Substitutions in a nanobody against a YjcQ family protein

The surface this nanobody covered lay on a YjcQ family protein from Priestia. It combined a loop and the helix following it with a stretch of strands, where methionine, valine and leucine offered greasy side chains. Arginine and lysine added positive charge.

Target sequence: MNREKIRYSILKEIDNGNRPLHTEYEITQNEFCDIIQNFIDEGLLANAKVERMGSNKRVALIKGSRVTTEGKEYLSKNTAWSKAYSLAKEIRDWVK

Starting nanobody: EVQLVESGGGLVQAGGSLRLSCVASGITDGLLYMAWYRQPPGNERDWVATIDKVSTDYADSVKGRFTVSRDNAKNTLYLQMNSLEPEDTATYYCWDIYEDIWGQGTLVTVSS

Backbone model:
């Protein structure tokens, strides 16, 4: 499963008004948190946070988050993936 | 709007058991991603257990003694607490991670 395809799908789902869960991508919660934190650090996602859950676990809080102008440009600049993603019916079809 | 109400707390002797409940209202898609936390007196909230679509997970301090479960027909999250110790004394909170909503808490006191 390609991390860059997963990263694209997560941001695109949020932009579509959805709230993806790590289980939809068969990744760990910590891997999901890494991706969300990277979006925050890169300025692609606003009003989200990654917080500590216990000693070695984290959680990503994405309710009410939104993709920034920079995030929307990221999504549209990958024109091949923008087209292919719009044709995929399910996340698993995209990330396989 | 989602609201969470915990219940089932109380005073119990060490070695005893309690079952906590967390009833959700305003839920449309079921309890998708939930956690139990606890706040011992004078301390910060500590993670206890998490339940998502496929798995459960527990803090090391409660593993083997506590069991998280849910009943989506009743929109209720449970925490079964067995072999209670005085160190388990805390206010217990449920957290709907997906909705980012906390309950008001229920107090558990474990006497030696």
């Amino acid at each position: 499963m390609n991390r860059e395809k997963i990263r694209y799908s997560i941001l695109k789902e949020i932009d579509n008004g959805n709230r993806p869960l790590h289980t939809e991508y068969e990744i760990t919660q910590n891997e999901f948190c890494d991706i969300i934190q990277n979006f925050i650090d890169e300025g692609l996602l606003a009003n989200a946070k990654v917080e500590r859950m216990g000693s070695n676990k984290r959680v990503a809080l994405i309710k009410g988050s939104r993709v920034t102008t920079e995030g929307k440009e990221y999504l549209s600049k990958n024109t091949a993936w923008s087209k292919a993603y719009s044709l995929a019916k399910e996340i698993r079809d995209w990330v396989k | 709007e989602v609201q969470l109400v915990e219940s089932g707390g109380g005073l119990v002797q060490a070695g005893g058991s309690l079952r906590l409940s967390c009833v959700a209202s305003g839920i449309t898609d079921g309890l998708l991603y939930m956690a139990w936390y606890r706040q011992p007196p004078g301390n910060e909230r500590d993670w206890v257990a998490t339940i998502d679509k496929v798995s459960t997970d527990y803090a090391d301090s409660v593993k083997g003694r506590f069991t998280v479960s849910r009943d989506n027909a009743k929109n209720t999250l449970y925490l079964q607490m067995n072999s209670l110790e005085p160190e388990d004394t805390a206010t217990y909170y449920c957290w709907d991670i997906y909705e980012d909503i906390w309950g008001q808490g229920t107090l558990v006191t474990v006497s030696s």

The structures and the changes in binding were all computed, and none was checked by measurement. Residues are numbered sequentially along each chain, not by an antibody scheme. Each trial was made on the best design so far, called the reference, and judged against it. Substitutions were always in the binder.

Trial 1 changed aspartate 52 to asparagine and glutamate 99 to histidine, making a far poorer predicted binder than the reference. Asp52, in CDR2, had hydrogen-bonded to target His22, while Glu99, in CDR3, had formed salt bridges with target Arg19 and Lys63. The variant had no reliable pose, so new contacts could not be read, but removing negative charge from a positive surface was a plausible cost.

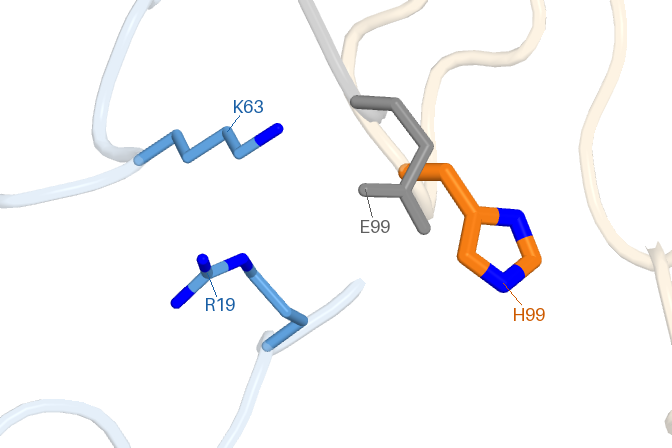
Glutamate 99 to histidine near target Arg19 and Lys63, with the old side chain gray, the new one orange and target residues blue. Dashes in these pictures mark polar contacts in a single prediction; the description keeps to bonds found in a majority of the models.

Trial 2 changed tryptophan 95 to leucine and glutamate 99 to aspartate, which, per the model, greatly impaired recognition and left the pose uncertain. Trp95, in CDR3, had rested on target Val59 and Leu61. Leucine offers less surface, and aspartate keeps the charge with less reach, so either shortening could have mattered.

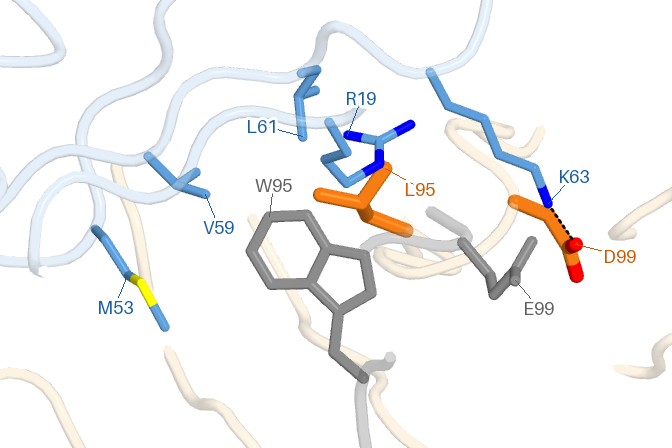
Tryptophan 95 to leucine and glutamate 99 to aspartate, with target Arg19, Val59, Leu61 and Lys63.

Trial 3 changed aspartate 57 to glutamate and tyrosine 98 to glutamine, and the binder was expected to bind much less readily. Asp57, in CDR2, had paired with target Lys57, and Tyr98, in CDR3, had lain against target Arg19 and Leu21. No dependable pose emerged, though glutamine lacks a ring to cover those side chains.

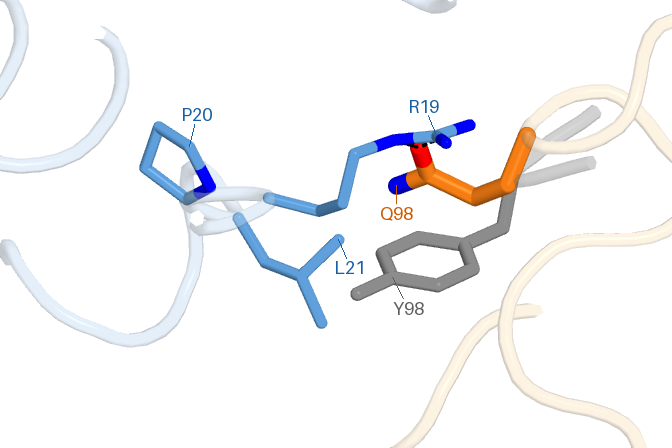
Tyrosine 98 to glutamine beside target Arg19, Pro20 and Leu21.

Trial 4 changed tyrosine 33 to valine and tyrosine 98 to valine, which was predicted to disfavor complex formation strongly. Tyr33, in CDR1, had packed against target His22 and Gln29 and hydrogen-bonded to the latter. Two small side chains may have left gaps, but the pose was too uncertain to tell.

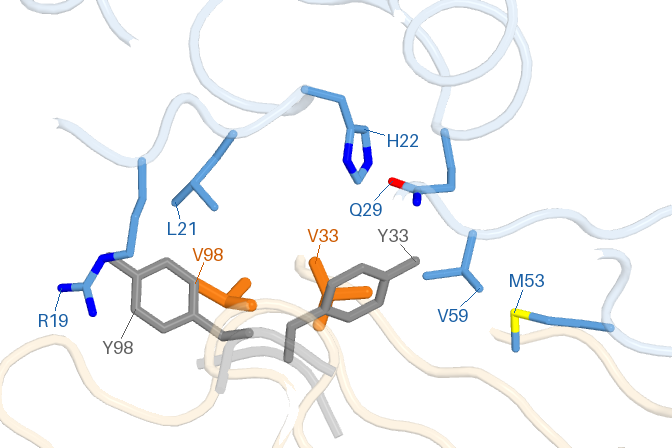
Tyrosines 33 and 98 to valine, with target Arg19, Leu21, His22 and Gln29.

Trial 5 changed tyrosine 33 to asparagine and lysine 53 to glutamine, leaving the modelled binder about as sticky as before. Asn33 only grazed target Arg19 and Gln29, while Gln53, in CDR2, settled against target Thr23, which lysine had merely brushed. Other contacts were gained and lost. Tyr33 seemed replaceable, although opposing effects could have cancelled. The starting design remained the reference.

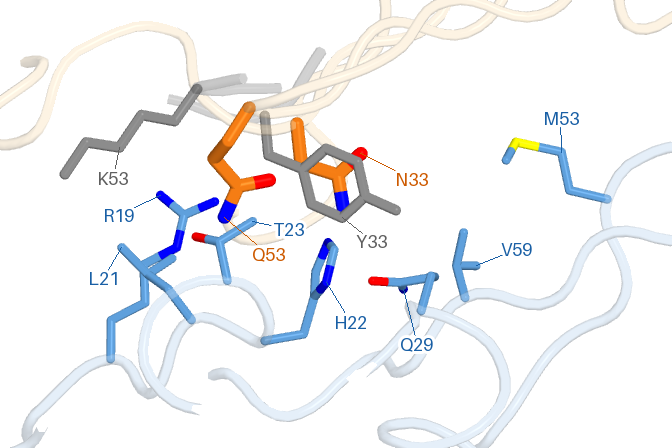
Tyrosine 33 to asparagine and lysine 53 to glutamine, with target Arg19, His22, Thr23 and Gln29.

Trial 6 changed lysine 53 to aspartate and glutamate 99 to leucine, giving a much weaker predicted binder with no trustworthy pose. Lys53 had made little contact, whereas Glu99 had bridged target Arg19 and Lys63. Leucine cannot pair with either charge, making it the likelier cause.

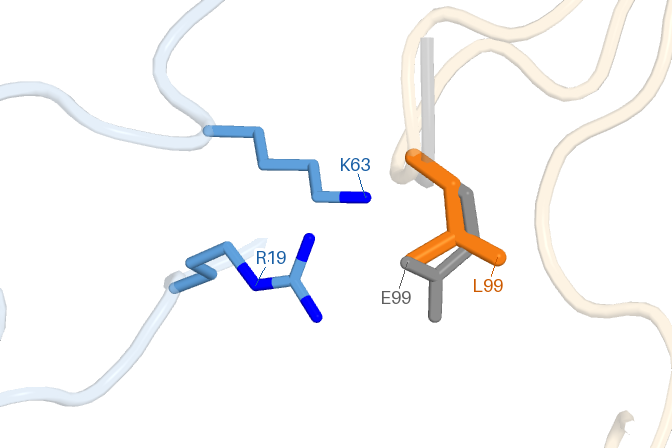
Glutamate 99 to leucine, laid onto the earlier design's pose, with target Arg19 and Lys63.

Trial 7 changed tyrosine 98 to glutamate and glutamate 99 to tyrosine, which the model suggested impaired recognition. The binder could not be placed with confidence. The swap preserved composition, so the ring near target Leu21 and the acid near target Lys63 apparently depended on their exact placement.

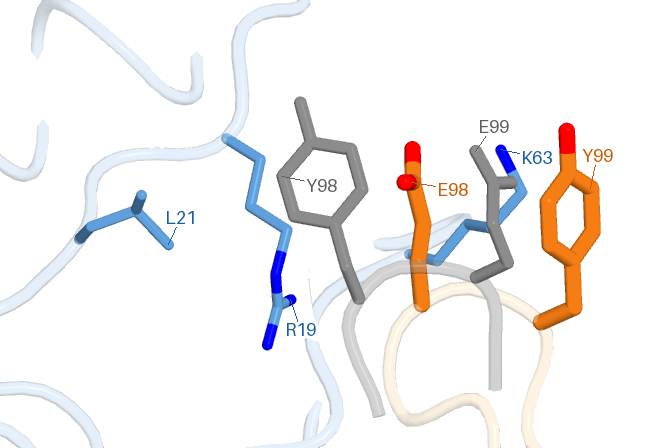
Tyrosine 98 to glutamate and glutamate 99 to tyrosine, with target Arg19, Leu21 and Lys63.

Trial 8 changed aspartate 29 to histidine and threonine 50 to tyrosine, and the binder was predicted to bind far more readily. Thr50, in CDR2, had scarcely reached target Met53. Tyr50 packed against target Gln29, Met53 and Lys57 and hydrogen-bonded to Gln29, suggesting that its ring and hydroxyl filled an underused, partly polar space. In CDR1, Asp29 had lacked steady contacts and His29 only skimmed target Arg19. The contacts pointed to Tyr50, but neither substitution was tested alone. Both entered the reference.

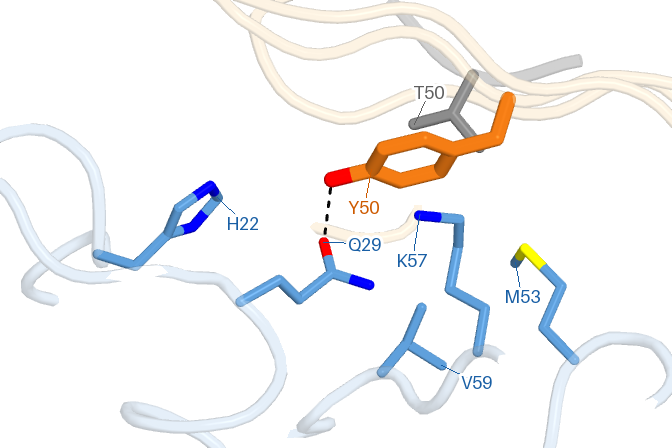
Threonine 50 to tyrosine among target Gln29, Met53 and Lys57.

Trial 9 changed alanine 35 to proline and tyrosine 98 to tryptophan, which likely disfavored the computed complex heavily. Ala35, in CDR1, had come to rest on target Met53 in the new reference. Proline could have distorted the binder's backbone, or tryptophan could have crowded target Arg19 and Leu21. Without a credible pose, both remained guesses.

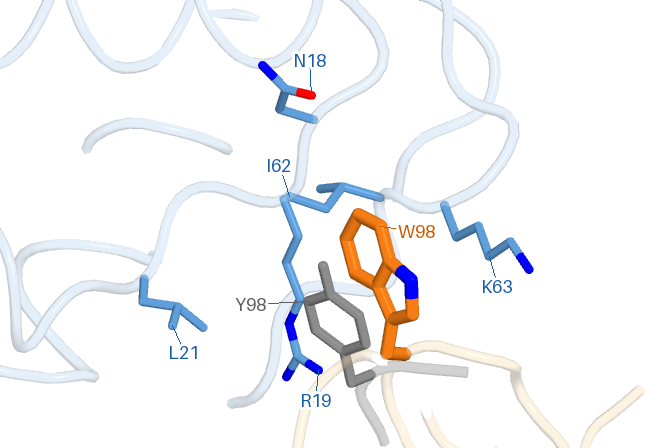
Tyrosine 98 to tryptophan near target Arg19, Leu21 and Lys63.

Trial 10 changed aspartate 57 to glutamate and tyrosine 98 to histidine, rendering the binder less sticky in the model. Glu57 kept the salt bridge to target Lys57, and His98 kept tyrosine's contacts with target Arg19 and Leu21, so local contacts did not explain the drop. Elsewhere, binder Tyr50 lost its hydrogen bond to target Gln29, and binder Tyr33 and Ala35 lost packing, hinting at a looser overall fit.

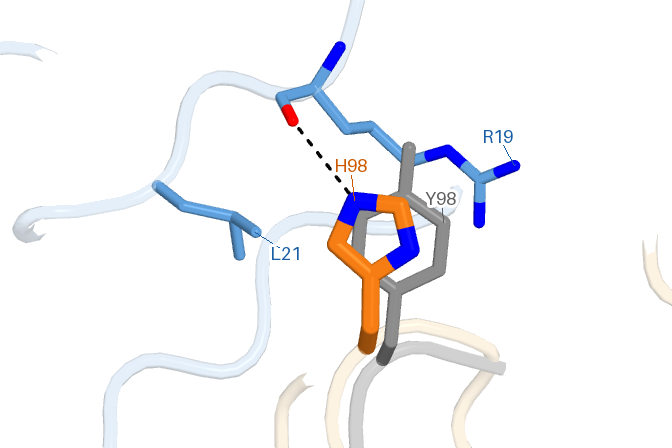
Tyrosine 98 to histidine against target Arg19 and Leu21.

Trial 11 changed valine 54 to arginine and aspartate 100 to asparagine, making a better predicted binder than the reference. Arg54, in CDR2, kept valine's packing on target Thr23 and added a hydrogen bond to its backbone, as a long hydrogen-bond donor can. Asn100, in CDR3, rested on target Leu61, which aspartate had hardly met, perhaps because a neutral amide sits more easily beside leucine. Although binder Tyr98 and Glu99 each lost a backbone hydrogen bond, both substitutions were carried forward.

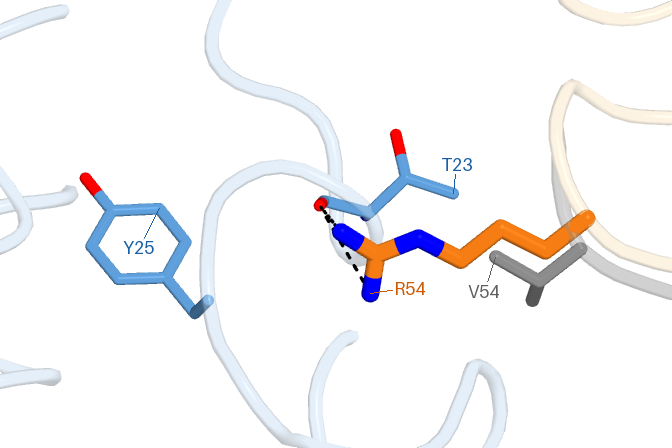
Valine 54 to arginine near target Thr23 and Tyr25.

Trial 12 changed tyrosine 33 to leucine and lysine 53 to glutamine, which, per the model, probably enhanced recognition. Tyr33 had by then been touching target Leu21 and Val59 and hydrogen-bonding to the backbone of target Ala60. Leu33 kept only the hydrophobic contact with Leu21. Gln53 hydrogen-bonded to target Thr23, where lysine had simply packed. That bond may have helped, but Gln53 had also appeared in the neutral trial 5, so the credit stayed with the pair. Both joined the reference.

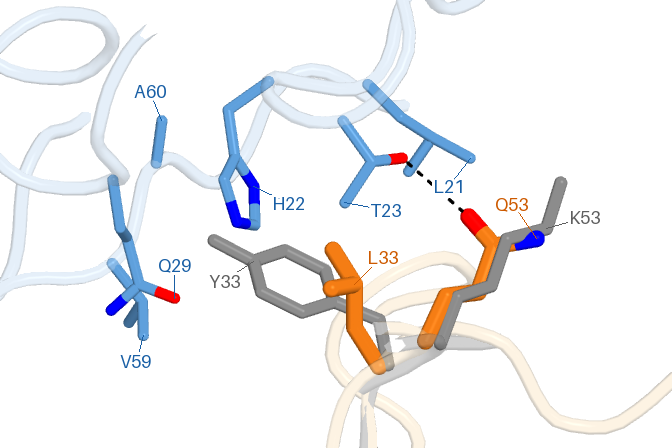
Tyrosine 33 to leucine and lysine 53 to glutamine, with target Leu21, Thr23, Val59 and Ala60.

Trial 13 changed isoleucine 97 to methionine and tyrosine 98 to arginine, and the binder was expected to bind less readily. Met97, in CDR3, kept isoleucine's contact with target Val59 and also reached Met53. Arg98 still touched target Leu21 but brought positive charge close to target Arg19, a probable repulsion. Binder Tyr50 also lost its hydrogen bond, and binder Trp95 its contact with target Met53.

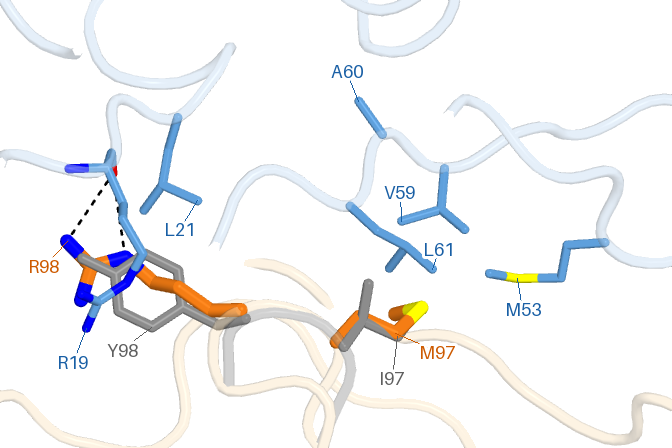
Isoleucine 97 to methionine and tyrosine 98 to arginine, with target Arg19, Leu21, Met53 and Val59.

Trial 14 changed aspartate 52 to tyrosine and aspartate 57 to glutamate, which was predicted to disfavor complex formation sharply and gave no convincing pose. Asp52 had both packed against and hydrogen-bonded to target His22, and tyrosine may have been too bulky there. Glu57 had reached target Lys57 in trial 10, though every variant carrying it fell behind.

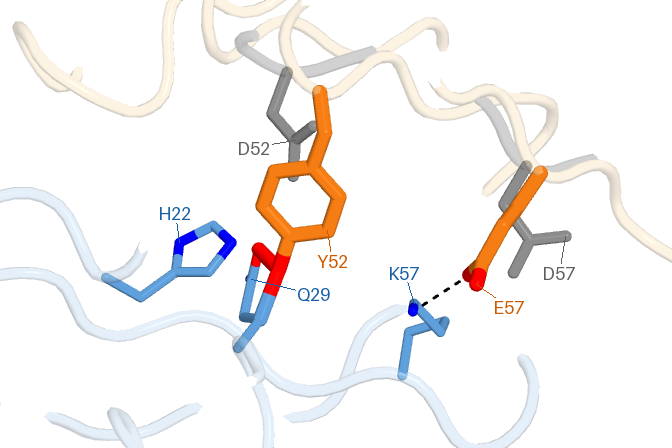
Aspartate 52 to tyrosine and aspartate 57 to glutamate, with target His22, Gln29 and Lys57.

Trial 15 changed leucine 33 to phenylalanine and tryptophan 95 to arginine, leaving the modelled binder far less sticky. Phe33 added a contact with target His22. Arg95 found a salt bridge with target Glu51 and still touched Leu61, but gave up tryptophan's hold on target Met53 and Val59. Binder Gln53 and Asp57 lost their polar bonds too. The new charge pair apparently could not offset these losses.

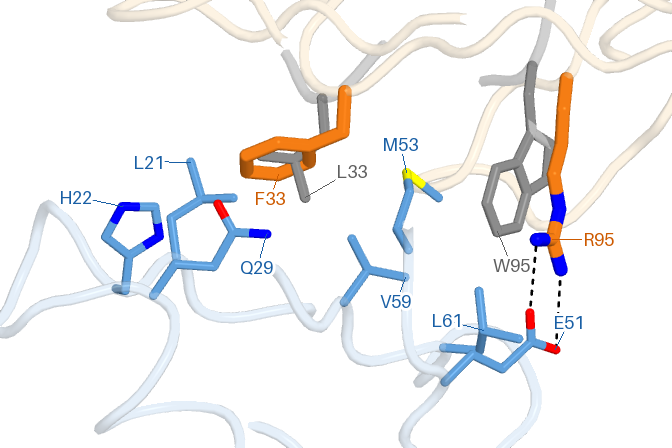
Leucine 33 to phenylalanine and tryptophan 95 to arginine, with target His22, Glu51, Met53, Val59 and Leu61.

Trial 16 changed arginine 54 to histidine and isoleucine 97 to tryptophan, making a far poorer predicted binder than the reference. Arg54 had by then been hydrogen-bonding to the backbone of target His22 and Ile27, whereas the shorter His54 held no steady contact. Trp97 added contacts with target Leu21 and Ala60, but the pose shifted, and binder Tyr50 and Gln53 lost their hydrogen bonds. The larger ring may have gained its contacts by displacing the binder.

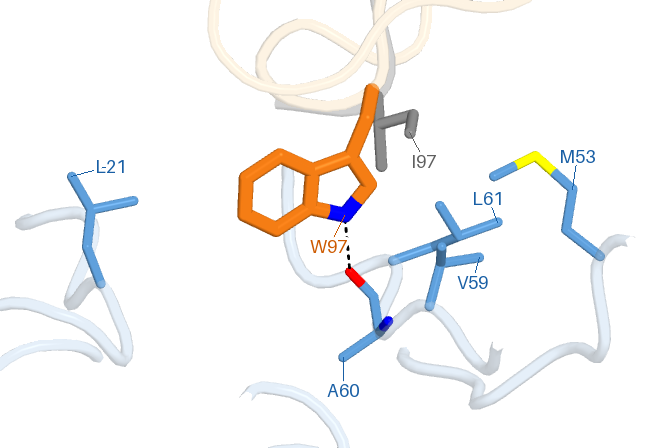
Isoleucine 97 to tryptophan among target Leu21, Val59 and Ala60.

The best design overall came from trial 12 and carried His29, Leu33, Tyr50, Gln53, Arg54 and Asn100. It was predicted to bind far better than the start, with a confidently modelled interface.

Final nanobody: EVQLVESGGGLVQAGGSLRLSCVASGITHGLLLMAWYRQPPGNERDWVAYIDQRSTDYADSVKGRFTVSRDNAKNTLYLQMNSLEPEDTATYYCWDIYENIWGQGTLVTVSS

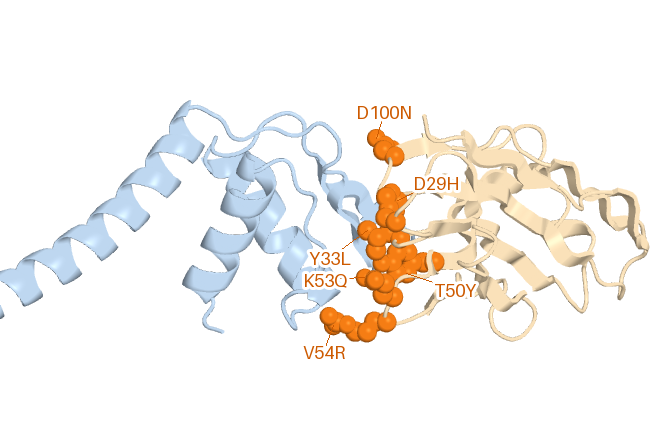
The final complex, with the target pale blue, the binder pale orange and side chains that differ from the start as orange spheres.

Because substitutions came in pairs, individual preferences remained inferences. On the target's strands, the predictions favored a hydrophobic cover over Met53, Val59 and Leu61, supplied by binder Trp47, Trp95 and Ile97, with binder Tyr50 also reaching target Gln29. On the target's Arg19 and Leu21, they favored tyrosine at binder position 98, with leucine at 33 alongside. They favored acids at binder Glu99 for target Arg19 and Lys63, Asp57 for target Lys57, and Asp52 for target His22, plus hydrogen-bonding side chains at binder positions 53 and 54 around target Thr23. They argued against removing or resizing those acids, replacing Trp95 or Tyr98, placing positive charge beside target Arg19, and adding bulk at binder positions 52 or 97.